# Side-chain preferences of a minibinder against PaaJ

The surface that the binder covers on PaaJ, a phenylacetate-CoA oxygenase subunit from Bacteroidota, is assembled from a short helix, neighbouring strands and several loops. Leucines on the helix and a methionine on one strand adjoin a loop bearing proline, phenylalanine and leucine. The binder is a 64-residue protein of three helices. All structures and changes in binding described here come from computation, and none has been measured.

Target sequence: MDTIKAIYASLEKVMDPEIPVLNVLEMGMITDVQQDEKGIHIKMIPTFSACPAISVIRQSISDTVSKDLHLPVEVSVDAAIQWNSNRLTETAKEKLRGFGIAAPPVHHGEIEADMLLHVTCPHCGSDNTFMRSPFGATLCRAMHFCRQCGMMFEQFKPLT

Starting binder: NDREIFRRARRFIRRHRAEVRRIVRETYHDPDEMARRLADLQVKYGVTDKKESQLIAVLALLPQ

Modelled complex:
């Protein structure tokens, strides 16, 4: 019990390389944490935008947890689970909005036009916005403009 | 309306699935190049509506 809590505390320090205000737990990337006689075994899932960065994130998890726990760490991809944007925690969504990124809405397995095009400005709360670009700083984000306050902002796109 | 534009974007993806998948695979690490090549594909097939073009680019990244 205490060891599992320590592993989770260590994971809180592993930040997403593309959205560094969020850790891997807030991103919903961790699906299983186990300890046995061989050490620590962690299963994770990539987001779509994290797919090319899978090895970087896995190494960061391994390095951070093994340093904190002084145990061997194996990190594997959980083939049984596919990441989707509903896995973002409410804390993650609050951090996104505080960072000026519109958080994705809860979806029900399909992405609807309104989810992509009707986006609330995280700066002023206006819905009078439009998409400027389908890509932001990364593939999982889009660029929008708020006609009310005049600010550009990113959207973390809903993903299934 | 937005529903009709979205439907056209999804149809474009389905009609050109092989080319779209190839572009995404080849430009995965370079969003600017991906956007450029998806725009070229859209010009090739006569997509002129800006909102439809944006939705095609977004939908290209989603599971189909």
């Amino acid at each position: 019990m205490d060891t599992i809590k320590a592993i989770y505390a260590s994971l809180e320090k592993v930040m997403d390389p593309e959205i560094p205000v969020l850790n891997v737990l807030e991103m919903g990337m961790i699906t299983d944490v186990q300890q046995d006689e061989k050490g620590i075994h962690i299963k994770m899932i990539p987001t779509f935008s994290a797919c090319p960065a899978i090895s970087v994130i896995r190494q960061s998890i391994s390095d951070t947890v093994s340093k904190d726990l002084h145990l061997p760490v194996e990190v594997s991809v959980d083939a049984a689970i596919q990441w989707n944007s509903n896995r973002l925690t409410e804390t993650a969504k609050e951090k996104l909005r505080g960072f000026g990124i519109a958080a994705p809405p809860v979806h029900h397995g399909e992405i609807e036009a309104d989810m992509l095009l009707h986006v609330t400005c995280p700066h002023c709360g206006s819905d009078n916005t439009f998409m400027r670009s389908p890509f932001g700083a990364t593939l999982c984000r889009a660029m929008h403009f708020c006609r009310q306050c005049g600010m550009m902002f990113e959207q973390f796109k809903p993903l299934t | 309306n937005d529903r009709e534009i979205f439907r056209r974007a999804r149809r474009f993806i389905r009609r050109h699935r092989a080319e779209v998948r190839r572009i995404v695979r080849e430009t995965y690490h370079d969003p600017d190049e991906m956007a450029r090549r998806l725009a070229d594909l859209q010009v090739k097939y006569g997509v002129t509506d800006k909102k439809e073009s944006q939705l095609i680019a977004v939908l290209a990244l989603l599971p189909q």

At the outset, the binder's N-terminus and first helix lie against target E112, A113 and L117. Its second helix covers target F135 and L139, and its third runs across target L116, M131 and P134. Each candidate carries one or more swaps in the binder and is compared with the template, the best design up to that point.

## The target's short helix and adjoining strand

The first candidate carries F6L, at a first-helix position where phenylalanine rests on target E112 and A113. Predicted affinity rises, and the swap enters the template. Leucine keeps both partners, while binder R10 gains a salt bridge to target E110 and binder Q54 loses a hydrogen bond to the backbone of target R132. The smaller side chain may let the helix settle more comfortably.

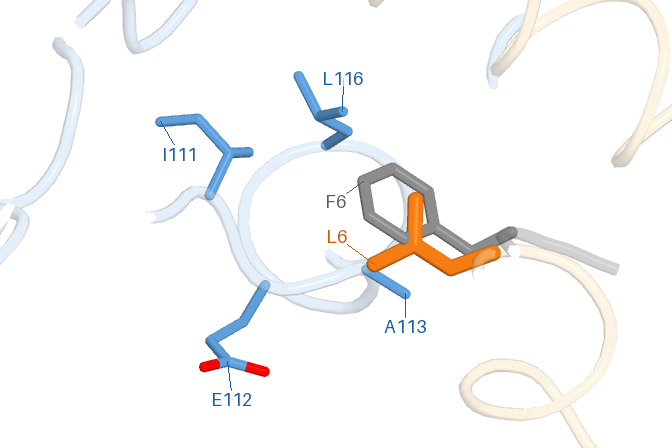
F6L beside target I111, E112, A113 and L116, with the old side chain in gray, the new one in orange and target residues in blue. Dashes in these pictures mark polar contacts in a single prediction; the discussion ignores those that don't recur across predictions.

Y45H/Q54L alters a tyrosine with no lasting target contact and a third-helix glutamine that lies on target M131 and hydrogen-bonds to its backbone. The candidate ranks higher, so both swaps are kept. L54 gives up the hydrogen bond but touches target M131, S133 and P134; binder V58 also meets that methionine, and the salt bridge from binder R10 disappears. Better nonpolar packing is a plausible cause, although the two swaps are not tested apart.

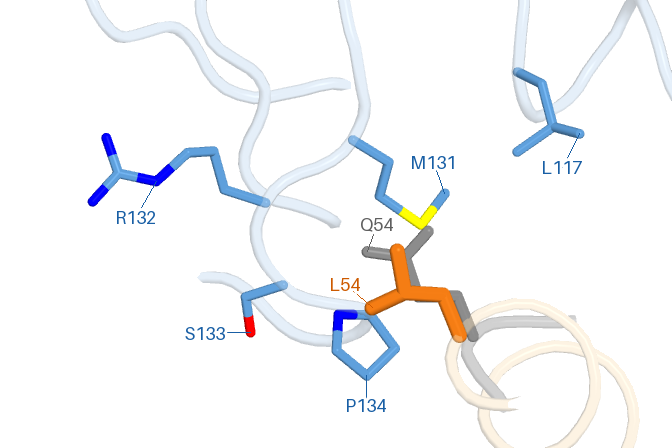
Q54L with target L117, M131, R132, S133 and P134.

L55G/L61K replaces two third-helix leucines, the former lying against target L116 and L117, the latter against target F135 and L139. This candidate ranks far lower. No reliable bound arrangement emerges, so its contacts cannot be read. Glycine removes a side chain and tends to destabilize helices, while lysine brings charge to a nonpolar patch; either could be responsible.

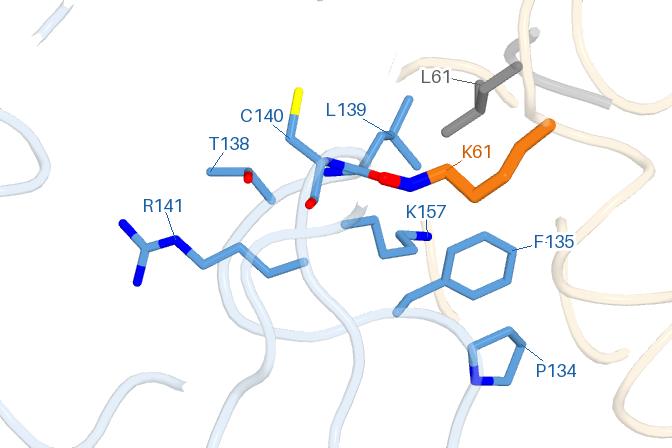
L61K among target residues including P134, F135, L139 and K157.

In D2S/R10V/L55N, the same L55 changes along with D2, which touches target L117 near the like-charged D114, and R10, which hydrogen-bonds to the backbone of target I111. Predicted affinity falls sharply. The binder cannot be placed with confidence, perhaps because polar asparagine suits the target's leucines poorly, though the other swaps may contribute.

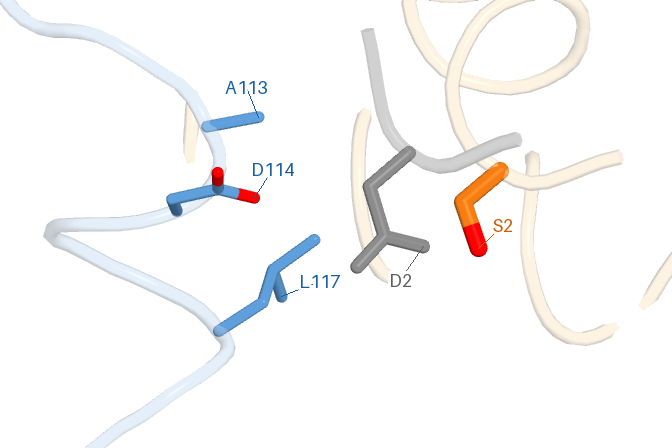
D2S near target A113, D114 and L117.

## The loop around target F135 and its surroundings

M34W exchanges a second-helix methionine that sits against target F135 and L139. The modelled interaction gets much weaker, and the binder's position becomes uncertain. Since both side chains are hydrophobic, shape is the likely difficulty: a flexible methionine can fit where a rigid double ring may not.

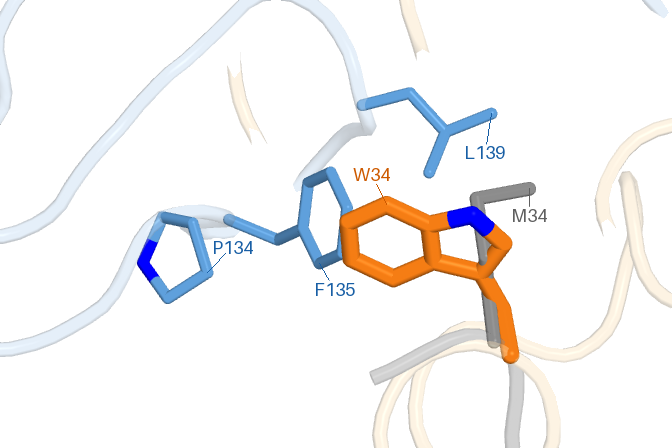
M34W, superimposed on the earlier design's pose, with target P134, F135 and L139.

D2E/R10K/P31H revisits the binder residues beside target L117 and I111, and adds a second-helix proline that touches target F135 and L139. It ranks well below the template. E2 gains a hydrogen bond to target H118, K10 only grazes target I111, and H31 lies on target T138 and L139. Neither H31 nor binder A57 now rests on target F135, a loss that may outweigh the new bond, although no swap is isolated.

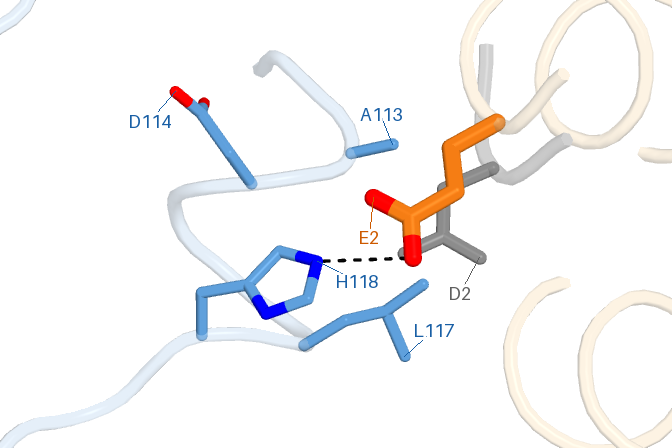
D2E with target A113, D114, L117 and H118.

V58F concerns a third-helix valine surrounded by target L116, M131, P134 and K157. A large fall in predicted affinity follows. The ring reaches target A142 but leaves P134, and binder L54 loses target S133. This suggests a space suited to a small side chain, where extra bulk disturbs the neighbours.

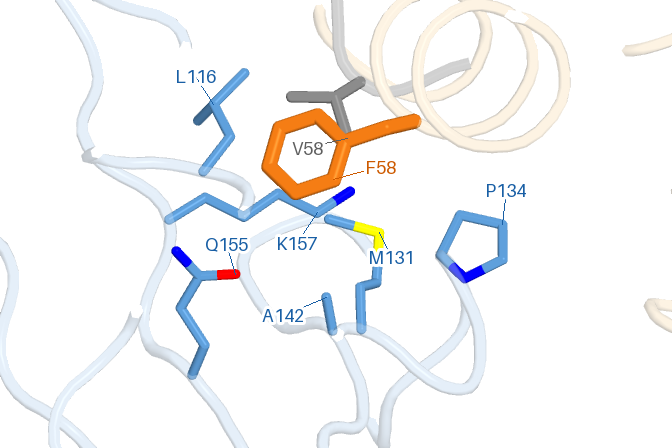
V58F amid target L116, M131, P134, A142, Q155 and K157.

R10F/P31W places aromatic residues where arginine bonds to the backbone of target I111 and proline meets target F135 and L139. The candidate ranks far lower, with no dependable model of the complex. Loss of the hydrogen bond and crowding at the loop are both possible explanations.

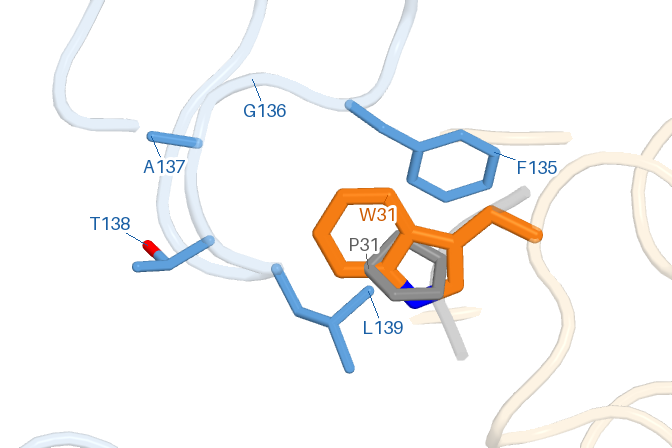
P31W beside the target loop from F135 to L139.

## The flanks of the interface

D2I/Y28R/L38E changes the aspartate beside target L117, a loop tyrosine resting on target F48 and A50, and a second-helix leucine that brushes target F135. The modelled interaction weakens greatly, and no clear binding mode is found. One possibility is that glutamate brings charge too near the target's phenylalanine or the binder's own core.

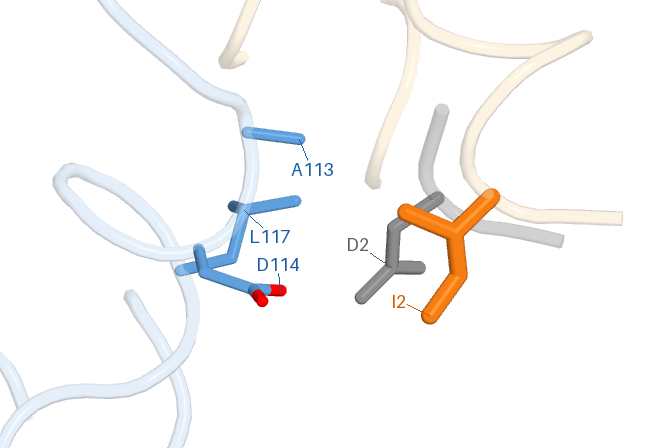
D2I, overlaid on the earlier design's pose, with target A113, D114 and L117.

L55Q/L62H replaces the leucine on target L116 and L117 together with the leucine on target L159. Predicted affinity drops steeply. The binder again lacks a trustworthy placement, as with both earlier candidates that altered L55. The third helix probably needs its nonpolar face, although L55 is never changed alone.

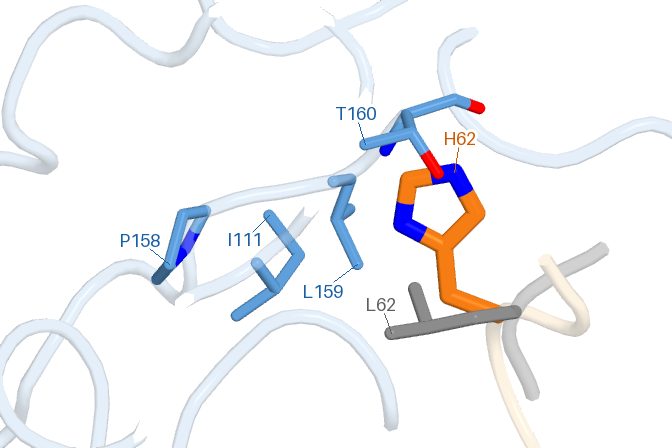
L62H, placed on the earlier design's pose, with target I111, P158, L159 and T160.

Y28R now appears alone, removing the tyrosine from target F48 and A50. The ranking is essentially unchanged, and the template stays. Arginine makes only glancing contact with target L139, while binder R10 regains its salt bridge to target E110, possibly in compensation. The fall with D2I/Y28R/L38E therefore seems to require at least one of the other swaps.

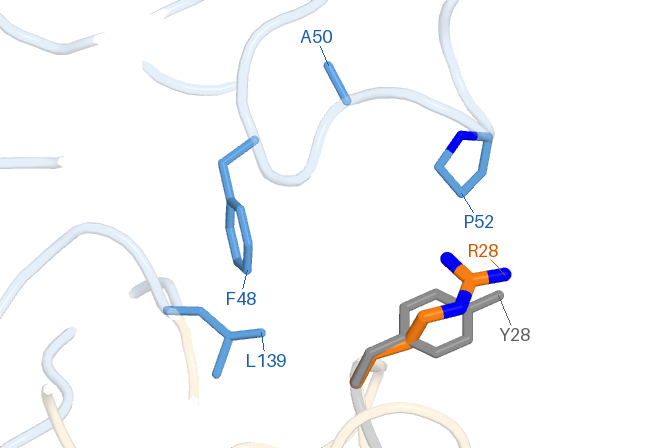
Y28R with target F48, A50, P52 and L139.

P31L singles out the proline lying on target F135 and L139. The modelled interaction gets weaker. Leucine retains both partners, but binder A57 parts from target F135, as it did in the candidate containing P31H. Proline's compact ring may set the start of the second helix in a way that larger residues cannot.

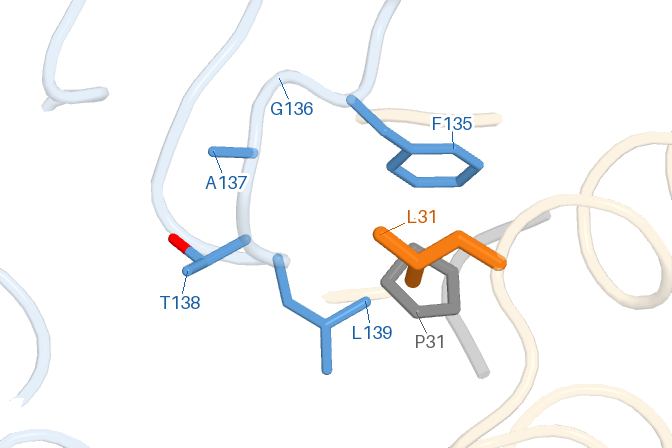
P31L against target F135, G136, A137, T138 and L139.

R3F replaces a first-helix arginine that only skims target A113. This candidate ranks lower. Phenylalanine finds no stable partner on the target, and the contacts do not explain the decline.

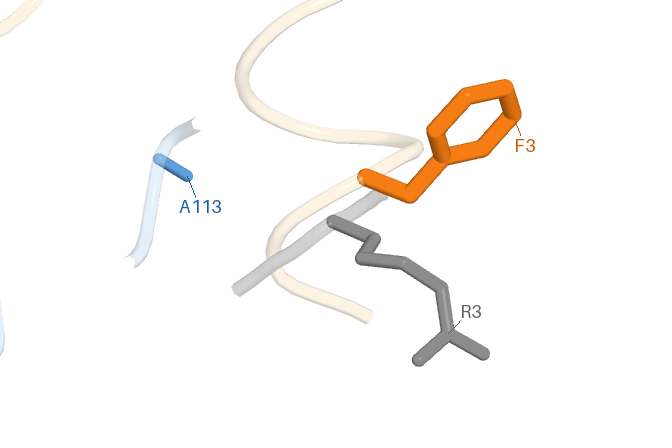
R3F near target A113.

## Along the binder's third helix and tail

P63D alters a tail proline in marginal contact with target T160. Predicted affinity rises, and the swap is carried forward. Aspartate has no persistent target contact, while binder V58 loses target M131 and binder L61 loses target F135. These changes offer no evident reason for the gain.

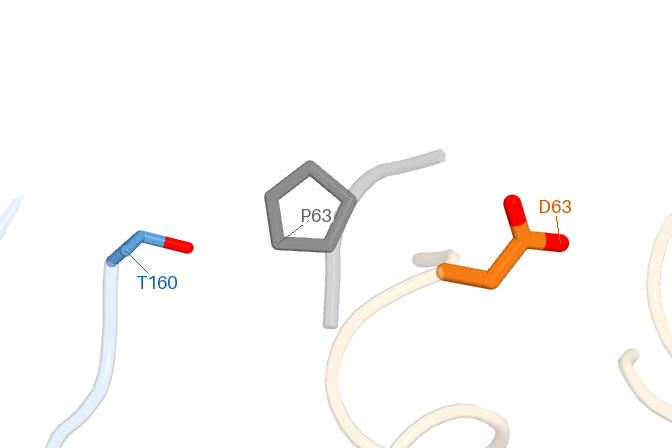
P63D near target T160.

V20T/V43A/L54F changes two valines without steady target contacts and the leucine on target M131, S133 and P134. The modelled interaction gets stronger, and all three swaps join the template. F54 keeps those partners and adds target L116, L117 and A142, spanning helix and strand. Binder K51 gains target L117 and M131, and binder L6 shifts from target E112 to I111; binder R10 loses its backbone hydrogen bond, and binder L62 leaves target L159. The ring's wider reach is the likeliest cause, but its effect cannot be separated from those of the valine swaps.

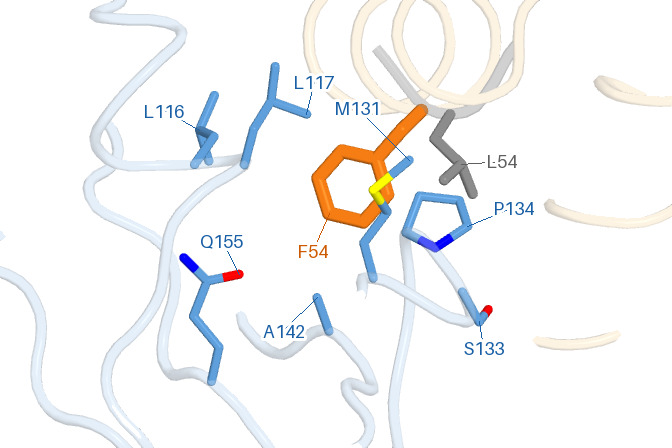
L54F among target residues including L116, L117, M131, P134 and A142.

K51W/L61I exchanges the lysine now lying on target L117 and M131 and the leucine touching target L139. The candidate ranks much lower and yields no convincing complex. Tryptophan may be too bulky, or isoleucine's branch near the backbone may fit the helix poorly.

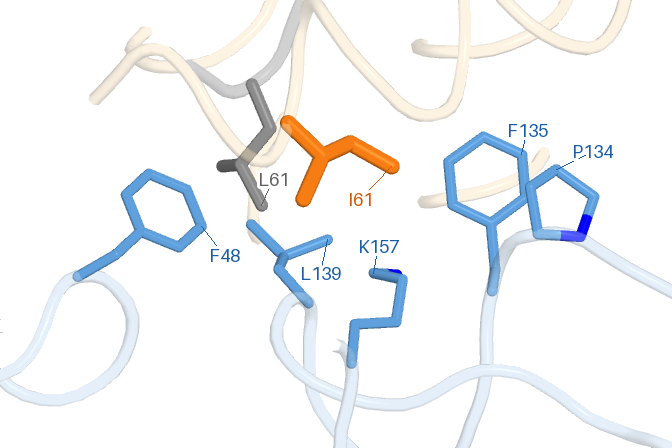
L61I with target F48, P134, F135, L139 and K157.

L62A shortens a leucine that, in this template, contacts target F48 and I111. Predicted affinity falls by a wide margin. Alanine merely grazes target I111, P158, L159 and T160, and binder L6 also loses target I111. The leucine appears to complete a hydrophobic cluster that a methyl group cannot fill.

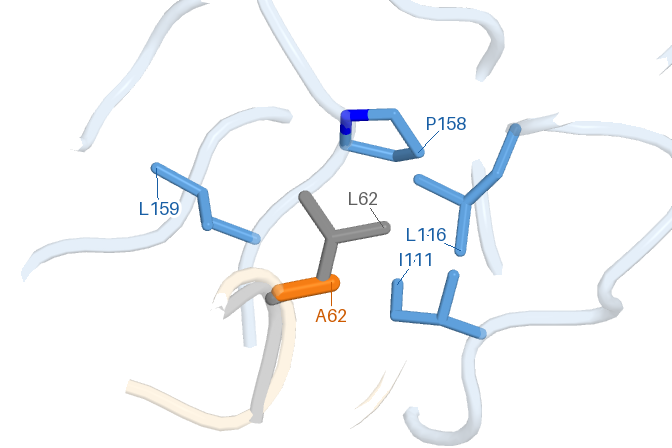
L62A, with the old binder laid onto the new pose, beside target I111, L116, P158 and L159.

F54W enlarges the ring that touches target L116, L117, M131, S133, P134 and A142. The modelled interaction weakens. Tryptophan lies on target M131, R132 and P134, no longer reaching the short helix; binder K51 loses target M131, and binder L55 loses target L116. The larger ring probably cannot occupy the space that phenylalanine fills.

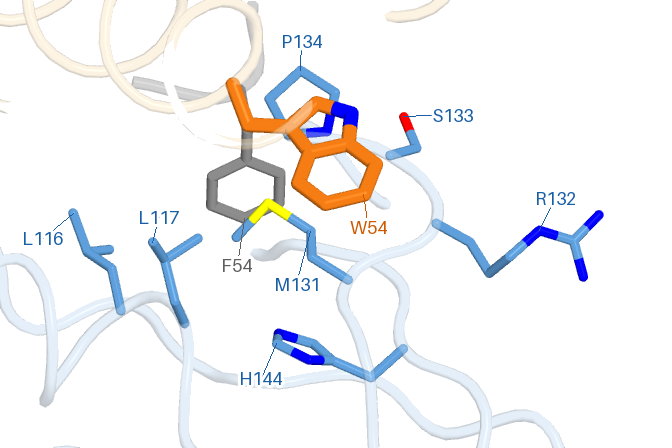
F54W with target residues including L116, L117, M131, R132 and P134.

## The interface as a whole

The best design is the template established by V20T/V43A/L54F. It differs from the start by F6L/V20T/V43A/Y45H/Q54F/P63D, ranks far higher, and has a confidently predicted interface.

Final binder: NDREILRRARRFIRRHRAETRRIVRETYHDPDEMARRLADLQAKHGVTDKKESFLIAVLALLDQ

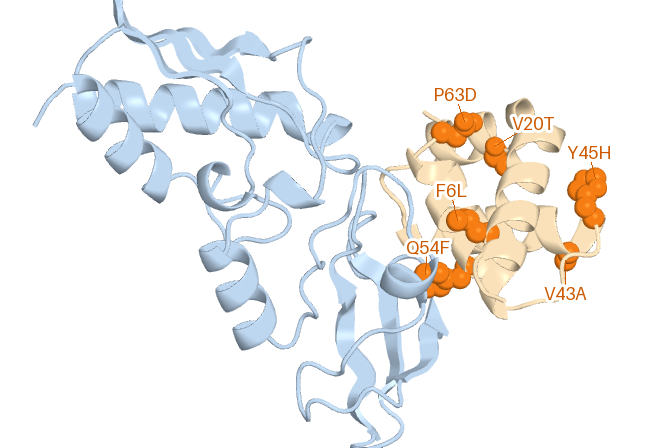
The final complex, with the target in pale blue, the binder in pale orange and side chains that differ from the start as orange spheres.

The predictions favor a hydrophobic binder face with closely matched side-chain sizes, carried mainly by the third helix. Phenylalanine at binder position 54 bridges the target's helix and strand, a small valine at 58 fits against target L116 and K157, and a full-length leucine at 62 covers target F48 and I111. Leucines at binder positions 55 and 61 also appear preferable, though that evidence comes only from combined swaps. On the second helix, compact P31 and flexible M34 suit the target loop around F135 and L139, while on the first, leucine is preferred to phenylalanine at position 6.

The predictions disfavor extra bulk at binder positions 31, 34 and 58, tryptophan at 54, truncation at 62 and phenylalanine at 3. Polar or charged residues in place of the third helix's contacting leucines are probably also best avoided. Charge is accommodated more readily in the binder's loops, where arginine at 28 is tolerated and aspartate at 63 raises predicted affinity.